# Designing a nanobody against an addiction module antitoxin

The target is an addiction module antitoxin from Pseudomonadota: MKLAWTRRALNDLRRIADHIAADNPTAARALVEDIRPRAMNLQRFPLIGRIGGYQDTRELVVHKNYLLTYRLRGDEVQVLQVWHAAQRRR

The starting nanobody, numbered sequentially along its chain, is: QVQLQESGGGLVQAGGSLRLSCAASGRIDSRYSVAWFRQTPGKEREFVAAISSSGTQTLYADSVKGRLTISRGNAKNTVSLQMNVLKPDDTAVYYCAAVRTSYNKPDEYWGQGTQVTVSS

All structures and binding effects described here are predicted by computation, not measured by experiment.

## 1. Mutant V99A

By the model, V99A in CDR3 makes the nanobody far more likely to bind. Both Val99 and Ala99 rest against Phe45, in a target loop, while the binder's Phe37 loses its contact with that ring. The gain may arise because a methyl group accommodates the ring more easily than branched valine does. This mutant becomes the template, the design on which further substitutions are made.

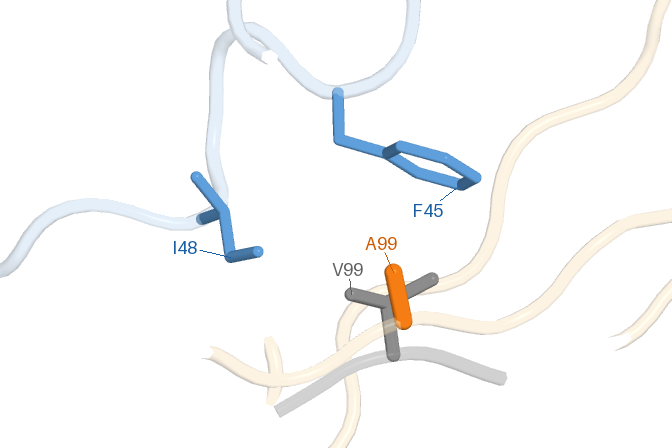
V99A beside target Phe45 and Ile48, with the old side chain in gray, the new one in orange and target residues in blue. Each close-up shows one of several predicted models, with close polar atoms joined by dashes; the text counts only contacts that most of the models share.

## 2. Mutant A97T/K105R

The CDR3 pair A97T/K105R lowers the predicted likelihood of binding. Ala97 lies against target Phe45 and Lys105 grazes target Arg38, but neither replacement keeps a consistent contact, and the nanobody docks differently. Threonine may be too bulky or polar beside the ring, although the two effects cannot be separated here. The template is unchanged.

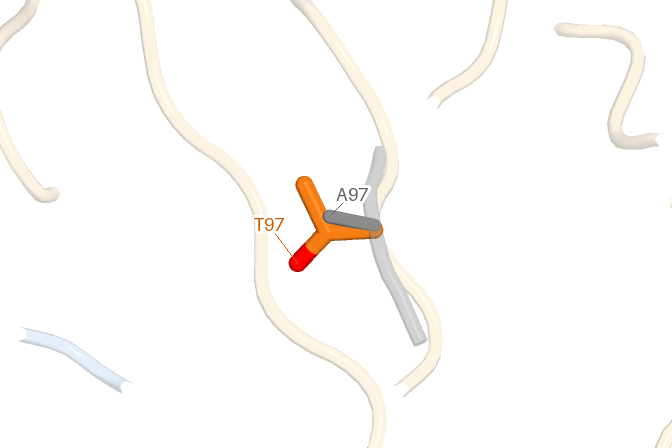
A97T, with the old binder laid onto the new pose and no target residue near enough to draw.

## 3. Mutant Y103P

With Y103P in CDR3, the nanobody is less likely to bind in the model. Tyr103 makes a backbone hydrogen bond to target Arg38, whereas Pro103 has no lasting contact. The binder's Asn104 also loses its backbone bond to Arg38, and its Leu59 leaves target Leu72. Proline restricts backbone geometry and may bend this version of the loop away. The substitution is dropped.

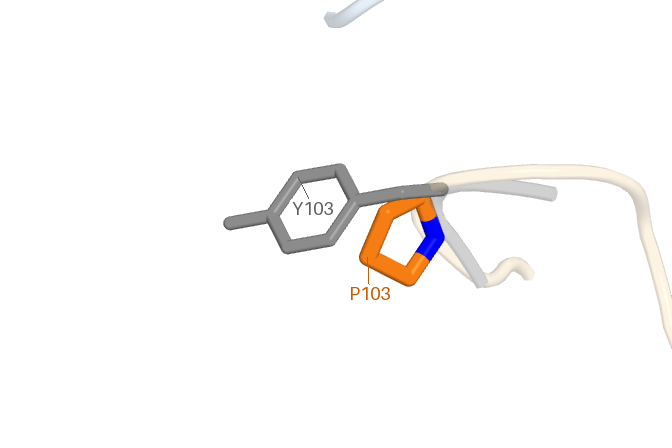
Y103P, with the old binder superimposed on the new pose and no target residue within drawing range.

## 4. Mutant I51E/L59M

The model rates I51E/L59M, both in CDR2, far less likely to bind. Binder position 51 only brushes target Leu47, as either isoleucine or glutamate. Leu59 touches target Met1, Pro46, Leu47 and Leu72, and Met59 keeps all but Leu47. That loss may matter, as may putting a charge at a position that usually faces the nanobody's core. Neither substitution is kept.

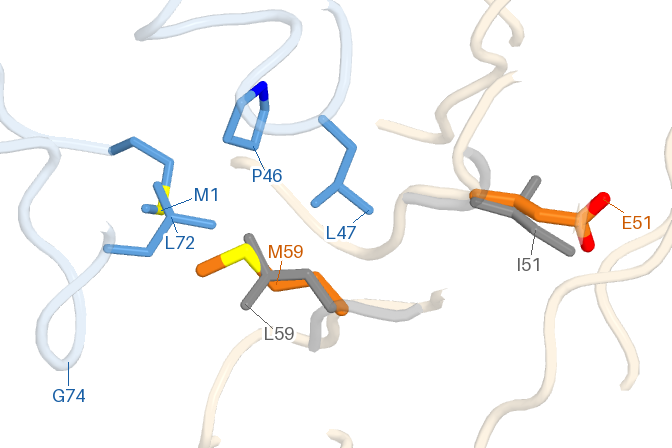
I51E/L59M near target Met1, Pro46, Leu47 and Leu72.

## 5. Mutant S33I

S33I, in CDR1, is predicted to make binding less likely. Ser33 skims target Phe45, Leu47 and Ile48, while Ile33 presses against them. The binder's Phe37 regains target Phe45, and its Asp62 contacts target Asp75. These added contacts bring no benefit, perhaps because isoleucine crowds the target loop. The template retains serine.

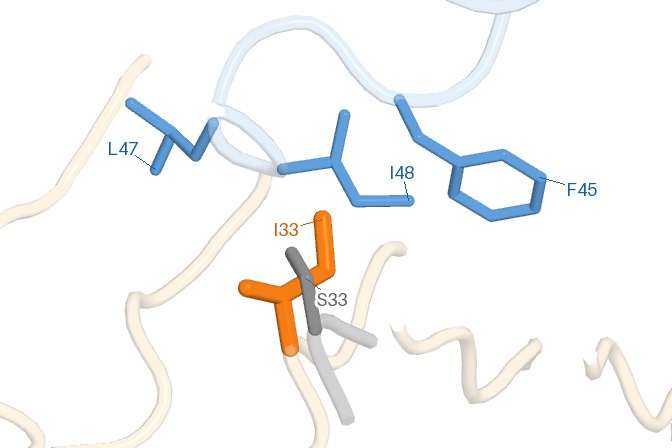
S33I beside target Phe45, Leu47 and Ile48.

## 6. Mutant S33A

S33A leaves the modelled likelihood of binding about the same. Ala33 touches target Ile48 more closely than serine does, and the binder's Ala50 gains a contact with target Pro46. The serine hydroxyl thus seems dispensable, and small size may be what counts. With no clear gain, the template stays.

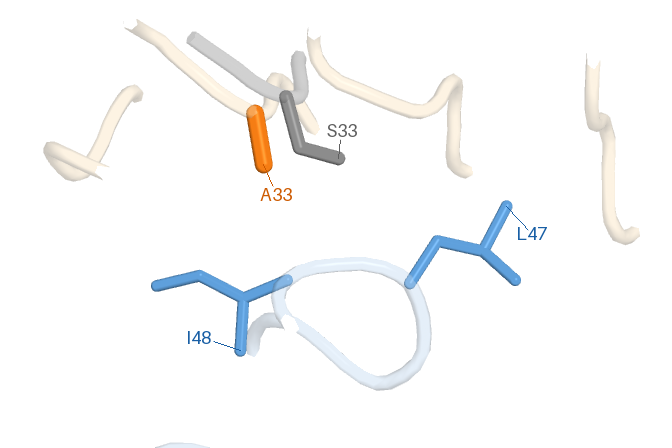
S33A next to target Leu47 and Ile48.

## 7. Mutant T101N/S102T

The CDR3 mutant T101N/S102T is more likely to bind, according to the model. Like Thr101, Asn101 touches Leu60 and hydrogen-bonds to the backbone of Val61, both in a target strand. It gives up target Ile48 but adds a hydrogen bond to Arg38, in a target helix. Thr102 bonds to Arg38 through its backbone, where Ser102 only grazes it, and the binder's Phe37 returns to target Phe45.

An amide can both donate and accept hydrogen bonds, which may suit asparagine to bridging helix and strand. The credit belongs to the pair, however, and both substitutions enter the template.

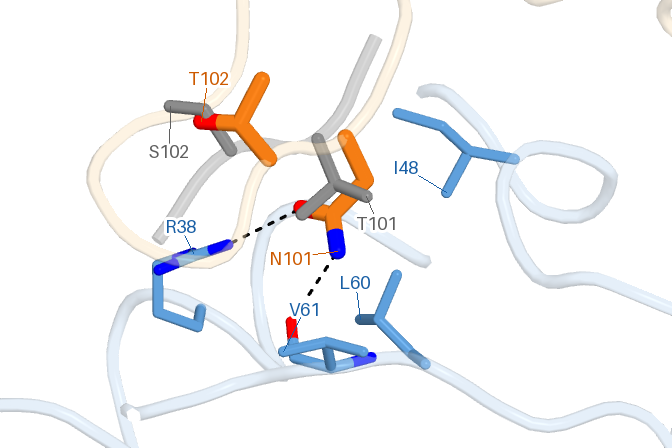
T101N/S102T among target Arg38, Ile48, Leu60 and Val61.

## 8. Mutant Y103P

On the new template, Y103P makes little difference to the predicted chance of binding. This time Pro103 preserves the backbone hydrogen bond that Tyr103 makes to target Arg38. Possibly Asn101 and Thr102 now hold the loop in a shape that tolerates proline. The same substitution can evidently behave differently when its neighbors change. Tyrosine is retained.

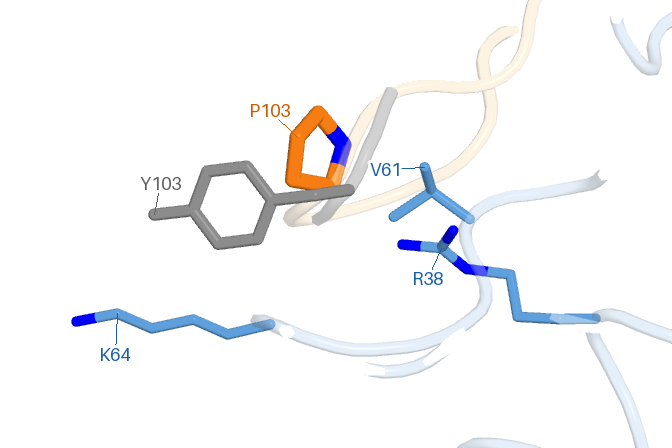
Y103P near target Arg38, Val61 and Lys64.

## 9. Mutant T102W

The T102W mutant is about as likely to bind as the template, by the model. Trp102 has no persistent target contact, and the backbone bonds from binder positions 102 and 103 to target Arg38 disappear. The binder's Phe37 also leaves target Phe45. These losses do not explain the neutral result, but they suggest that those backbone bonds are not essential. The template keeps threonine.

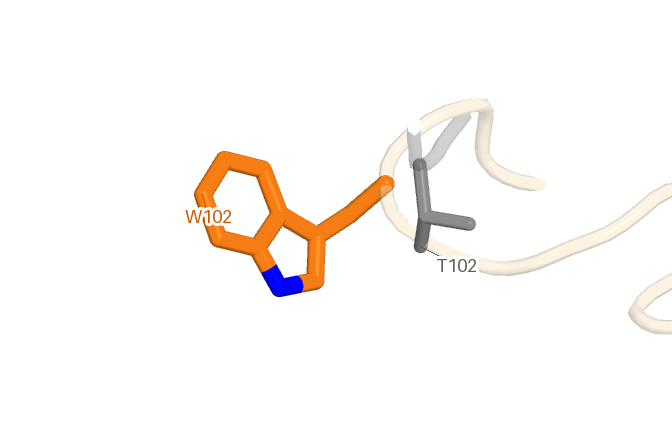
T102W, with no target residue close enough to be shown.

## 10. Mutant S33L

Binding becomes far less likely in the model with S33L. In this template Ser33 touches target Ile48. Leu33 keeps that contact and adds target Phe45, but the binder's Ser52 loses target Leu47. As with isoleucine, a larger side chain may wedge the surfaces apart, even though its hydrophobic character matches its neighbors. The substitution is not carried forward.

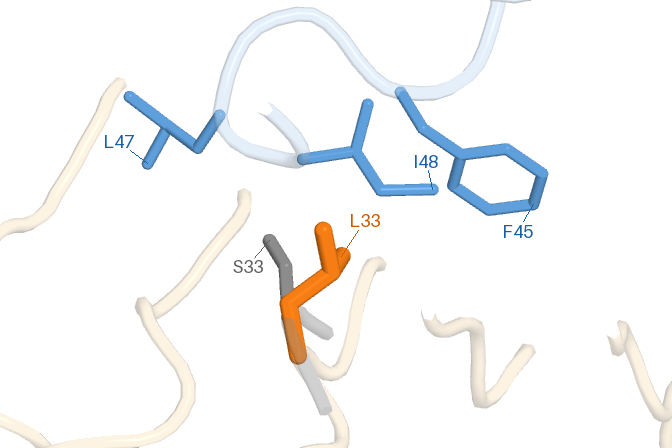
S33L alongside target Phe45, Leu47 and Ile48.

## 11. Mutant S52M/T58Y

S52M/T58Y, in CDR2, leaves the nanobody far less likely to bind by prediction. In the template, Ser52 lies against target Leu47 and Thr58 just reaches it. The mutant cannot be placed reliably on the target, so its contacts are unknown. Both replacements add bulk, which might obstruct the fit, but neither can be singled out. The template stands.

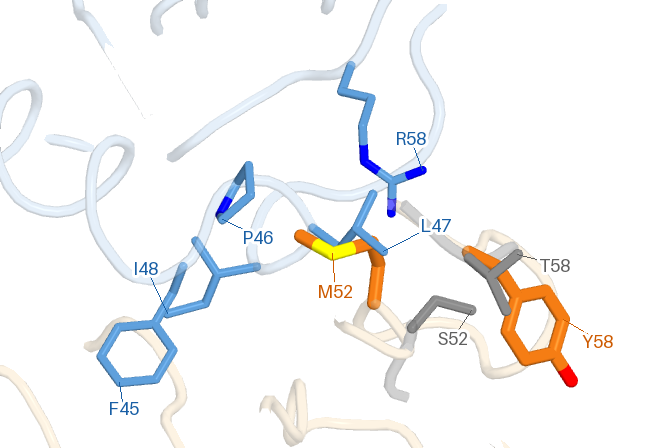
S52M/T58Y laid onto the earlier design's pose, near target Phe45, Pro46, Leu47, Ile48 and Arg58.

## 12. Mutant S33W/N101M

For S33W/N101M, the computed likelihood of binding falls sharply. No dependable docking arrangement emerges. Tryptophan is much larger than Ser33, which sits against target Ile48, and methionine lacks the amide that lets Asn101 bond to target Arg38 and Val61. Either change could be responsible, and both are discarded.

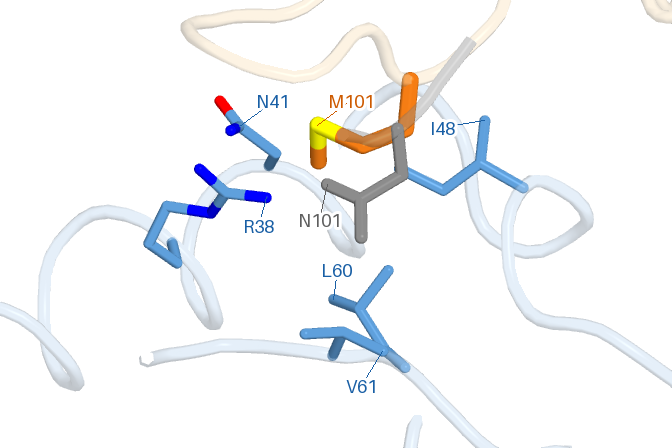
The N101M substitution near target Arg38, Asn41, Ile48, Leu60 and Val61.

## 13. Mutant I51V

The model finds the I51V mutant neither clearly more nor less likely to bind. Val51, like the binder's original Ile51, makes only glancing contact with target Leu47. Valine preserves a branched hydrophobic side chain at the fringe of the interface, which probably explains the tolerance. Isoleucine remains in the template.

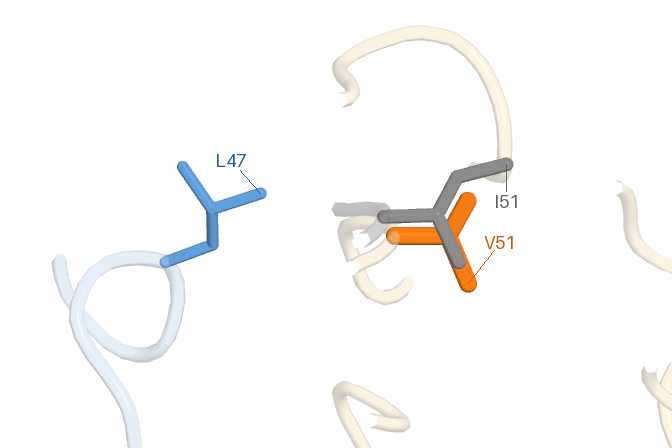
I51V near target Leu47.

## 14. Mutant S33L/A35S

Combining S33L/A35S in CDR1 gives a nanobody predicted to be less likely to bind. Leu33 extends serine's contact with target Ile48 to Phe45 and Leu47. Ser35 stays against target Phe45, as Ala35 does, and adds a hydrogen bond to the backbone of target Arg44. The binder's Phe37 loses Phe45, and its Ser52 loses Leu47. The setback is milder than with S33L alone, so the new bond may partly offset crowding. The pair is not adopted.

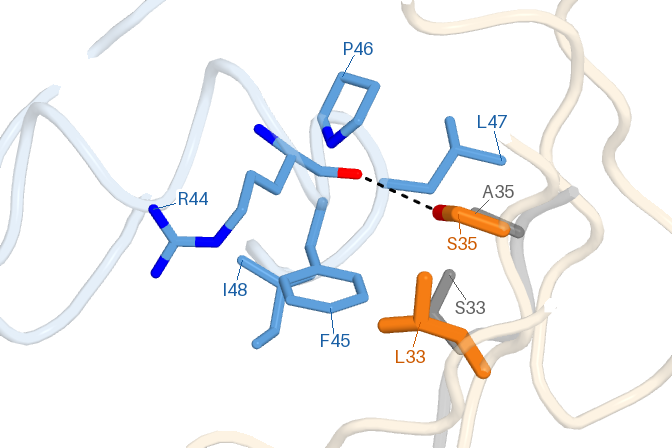
S33L/A35S beside target Arg44, Phe45, Pro46, Leu47 and Ile48.

## 15. Mutant A97T

On its own, A97T makes binding less likely in the model. Thr97 keeps alanine's contact with target Phe45, but the binder's Phe37 loses touch with the ring. Together with A97T/K105R, this suggests that the space around Phe45 poorly accommodates a branched, polar side chain at binder position 97. Alanine is retained.

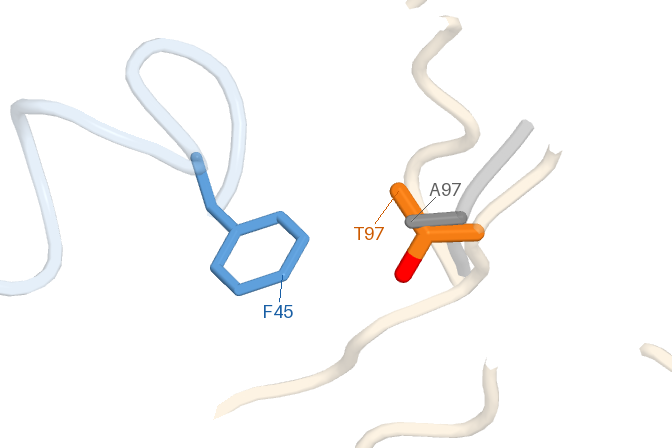
A97T next to target Phe45.

## 16. Mutant P106T

P106T, in CDR3, raises the predicted likelihood of binding. Pro106 merely leans on target Arg38, whereas Thr106 hydrogen-bonds to both Arg38 and Asn41 and nestles against the latter. A hydroxyl suits this polar face of the target helix, and the new bonds appear to outweigh the lost contact between binder Ser52 and target Leu47. This mutant becomes the template.

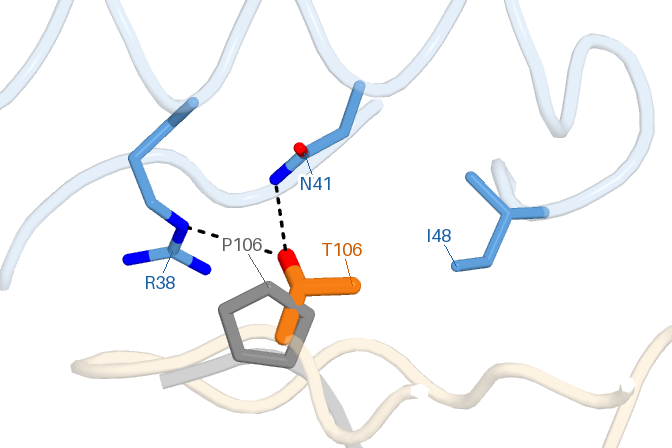
P106T near target Arg38, Asn41 and Ile48.

## 17. Mutant Y103W/N104R

With Y103W/N104R in CDR3, the modelled chance of binding is essentially unchanged. Trp103 keeps tyrosine's backbone bond to target Arg38 and its contact with target Lys64, and also reaches target His63. Arg104, like Asn104, only grazes Arg38. The binder's Ser33 and Ser52 gain contacts with target Ile48 and Leu47, respectively. This stretch of CDR3 seems to have room for larger residues without rewarding them, and the template stays.

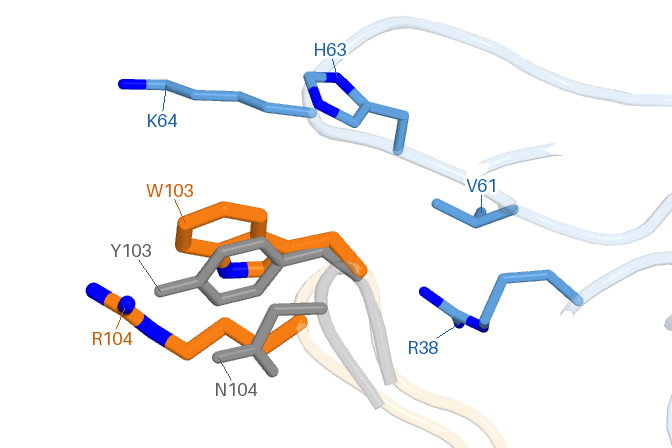
Y103W/N104R near target Arg38, Val61, His63 and Lys64.

## 18. Mutant N101K

The N101K mutant is far less likely to bind, by the model. In this template Asn101 bonds to target Arg38 and the Val61 backbone while touching target Ile48 and Leu60. With lysine, the model finds no convincing placement. A long, positively charged side chain plausibly fits badly between an arginine and hydrophobic residues. Asparagine is kept.

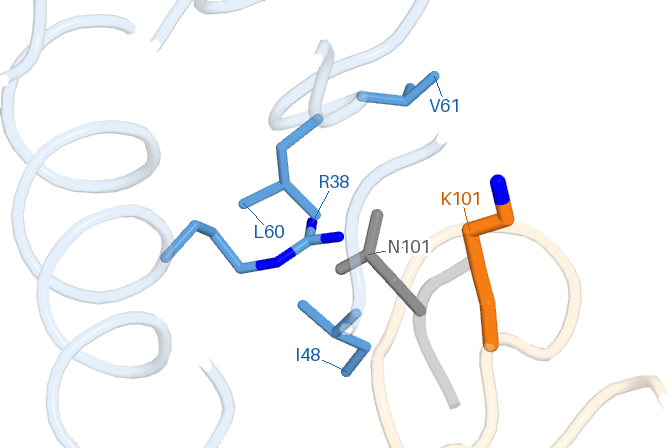
N101K laid onto the earlier design's pose, among target Arg38, Ile48, Leu60 and Val61.

## 19. Mutant N101F

N101F reduces the computed likelihood of binding. Phe101 lies against target Asn41, Phe45 and Ile48, but loses asparagine's hydrogen bonds and its contact with target Leu60. The binder's Thr106 also loses its bonds to target Arg38 and Asn41, while its Gln57 gains a contact with target Ile51. Hydrophobic contact apparently cannot replace the polar network, and the template is unchanged.

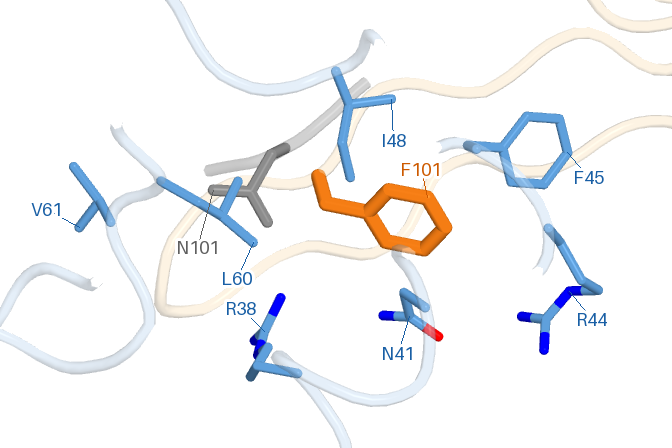
N101F among target Arg38, Asn41, Phe45, Ile48, Leu60 and Val61.

## The resulting design

The best design carries V99A/T101N/S102T/P106T. By the model, it is far more likely to bind than the starting nanobody, and its interface is predicted with confidence.

Its sequence is: QVQLQESGGGLVQAGGSLRLSCAASGRIDSRYSVAWFRQTPGKEREFVAAISSSGTQTLYADSVKGRLTISRGNAKNTVSLQMNVLKPDDTAVYYCAAARNTYNKTDEYWGQGTQVTVSS

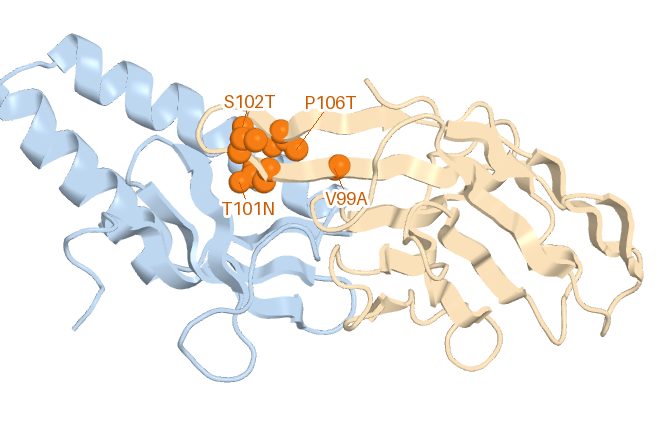
The whole final complex, with the target in pale blue, the binder in pale orange and side chains that differ from the start as orange spheres.

## What this target wants from a binder

The predictions favor a close, uncrowded fit around the target loop from Phe45 to Ile48. The binder surrounds Phe45 with Ala35, Phe37, Ala97, Ala99 and Glu108, and alanine fares better than the branched residues tried at 97 and 99. The binder's Phe47, Ala50 and Leu59 cover the adjoining hydrophobic patch of target Met1, Pro46, Leu47 and Leu72.

Beside this patch, the predictions favor compact, neutral hydrogen-bonding side chains. Binder Asn101 links target Arg38 to the Val61 backbone, and binder Thr106 engages target Arg38 and Asn41. The binder's Glu108 forms a salt bridge with target Arg44 and its Gln57 bonds to target Arg58, although neither is tested by substitution. Binder positions 102 and 103 contribute mainly through their backbones and tolerate larger side chains.

The model disfavors bulk at binder position 33, where serine or alanine suffices, and lysine or phenylalanine at 101. The paired changes in CDR2 also fare badly, so conserving that region is the safer choice. Across these predictions, added hydrophobic contact alone does not help, while relieving apparent crowding and supplying well-placed hydrogen bonds does.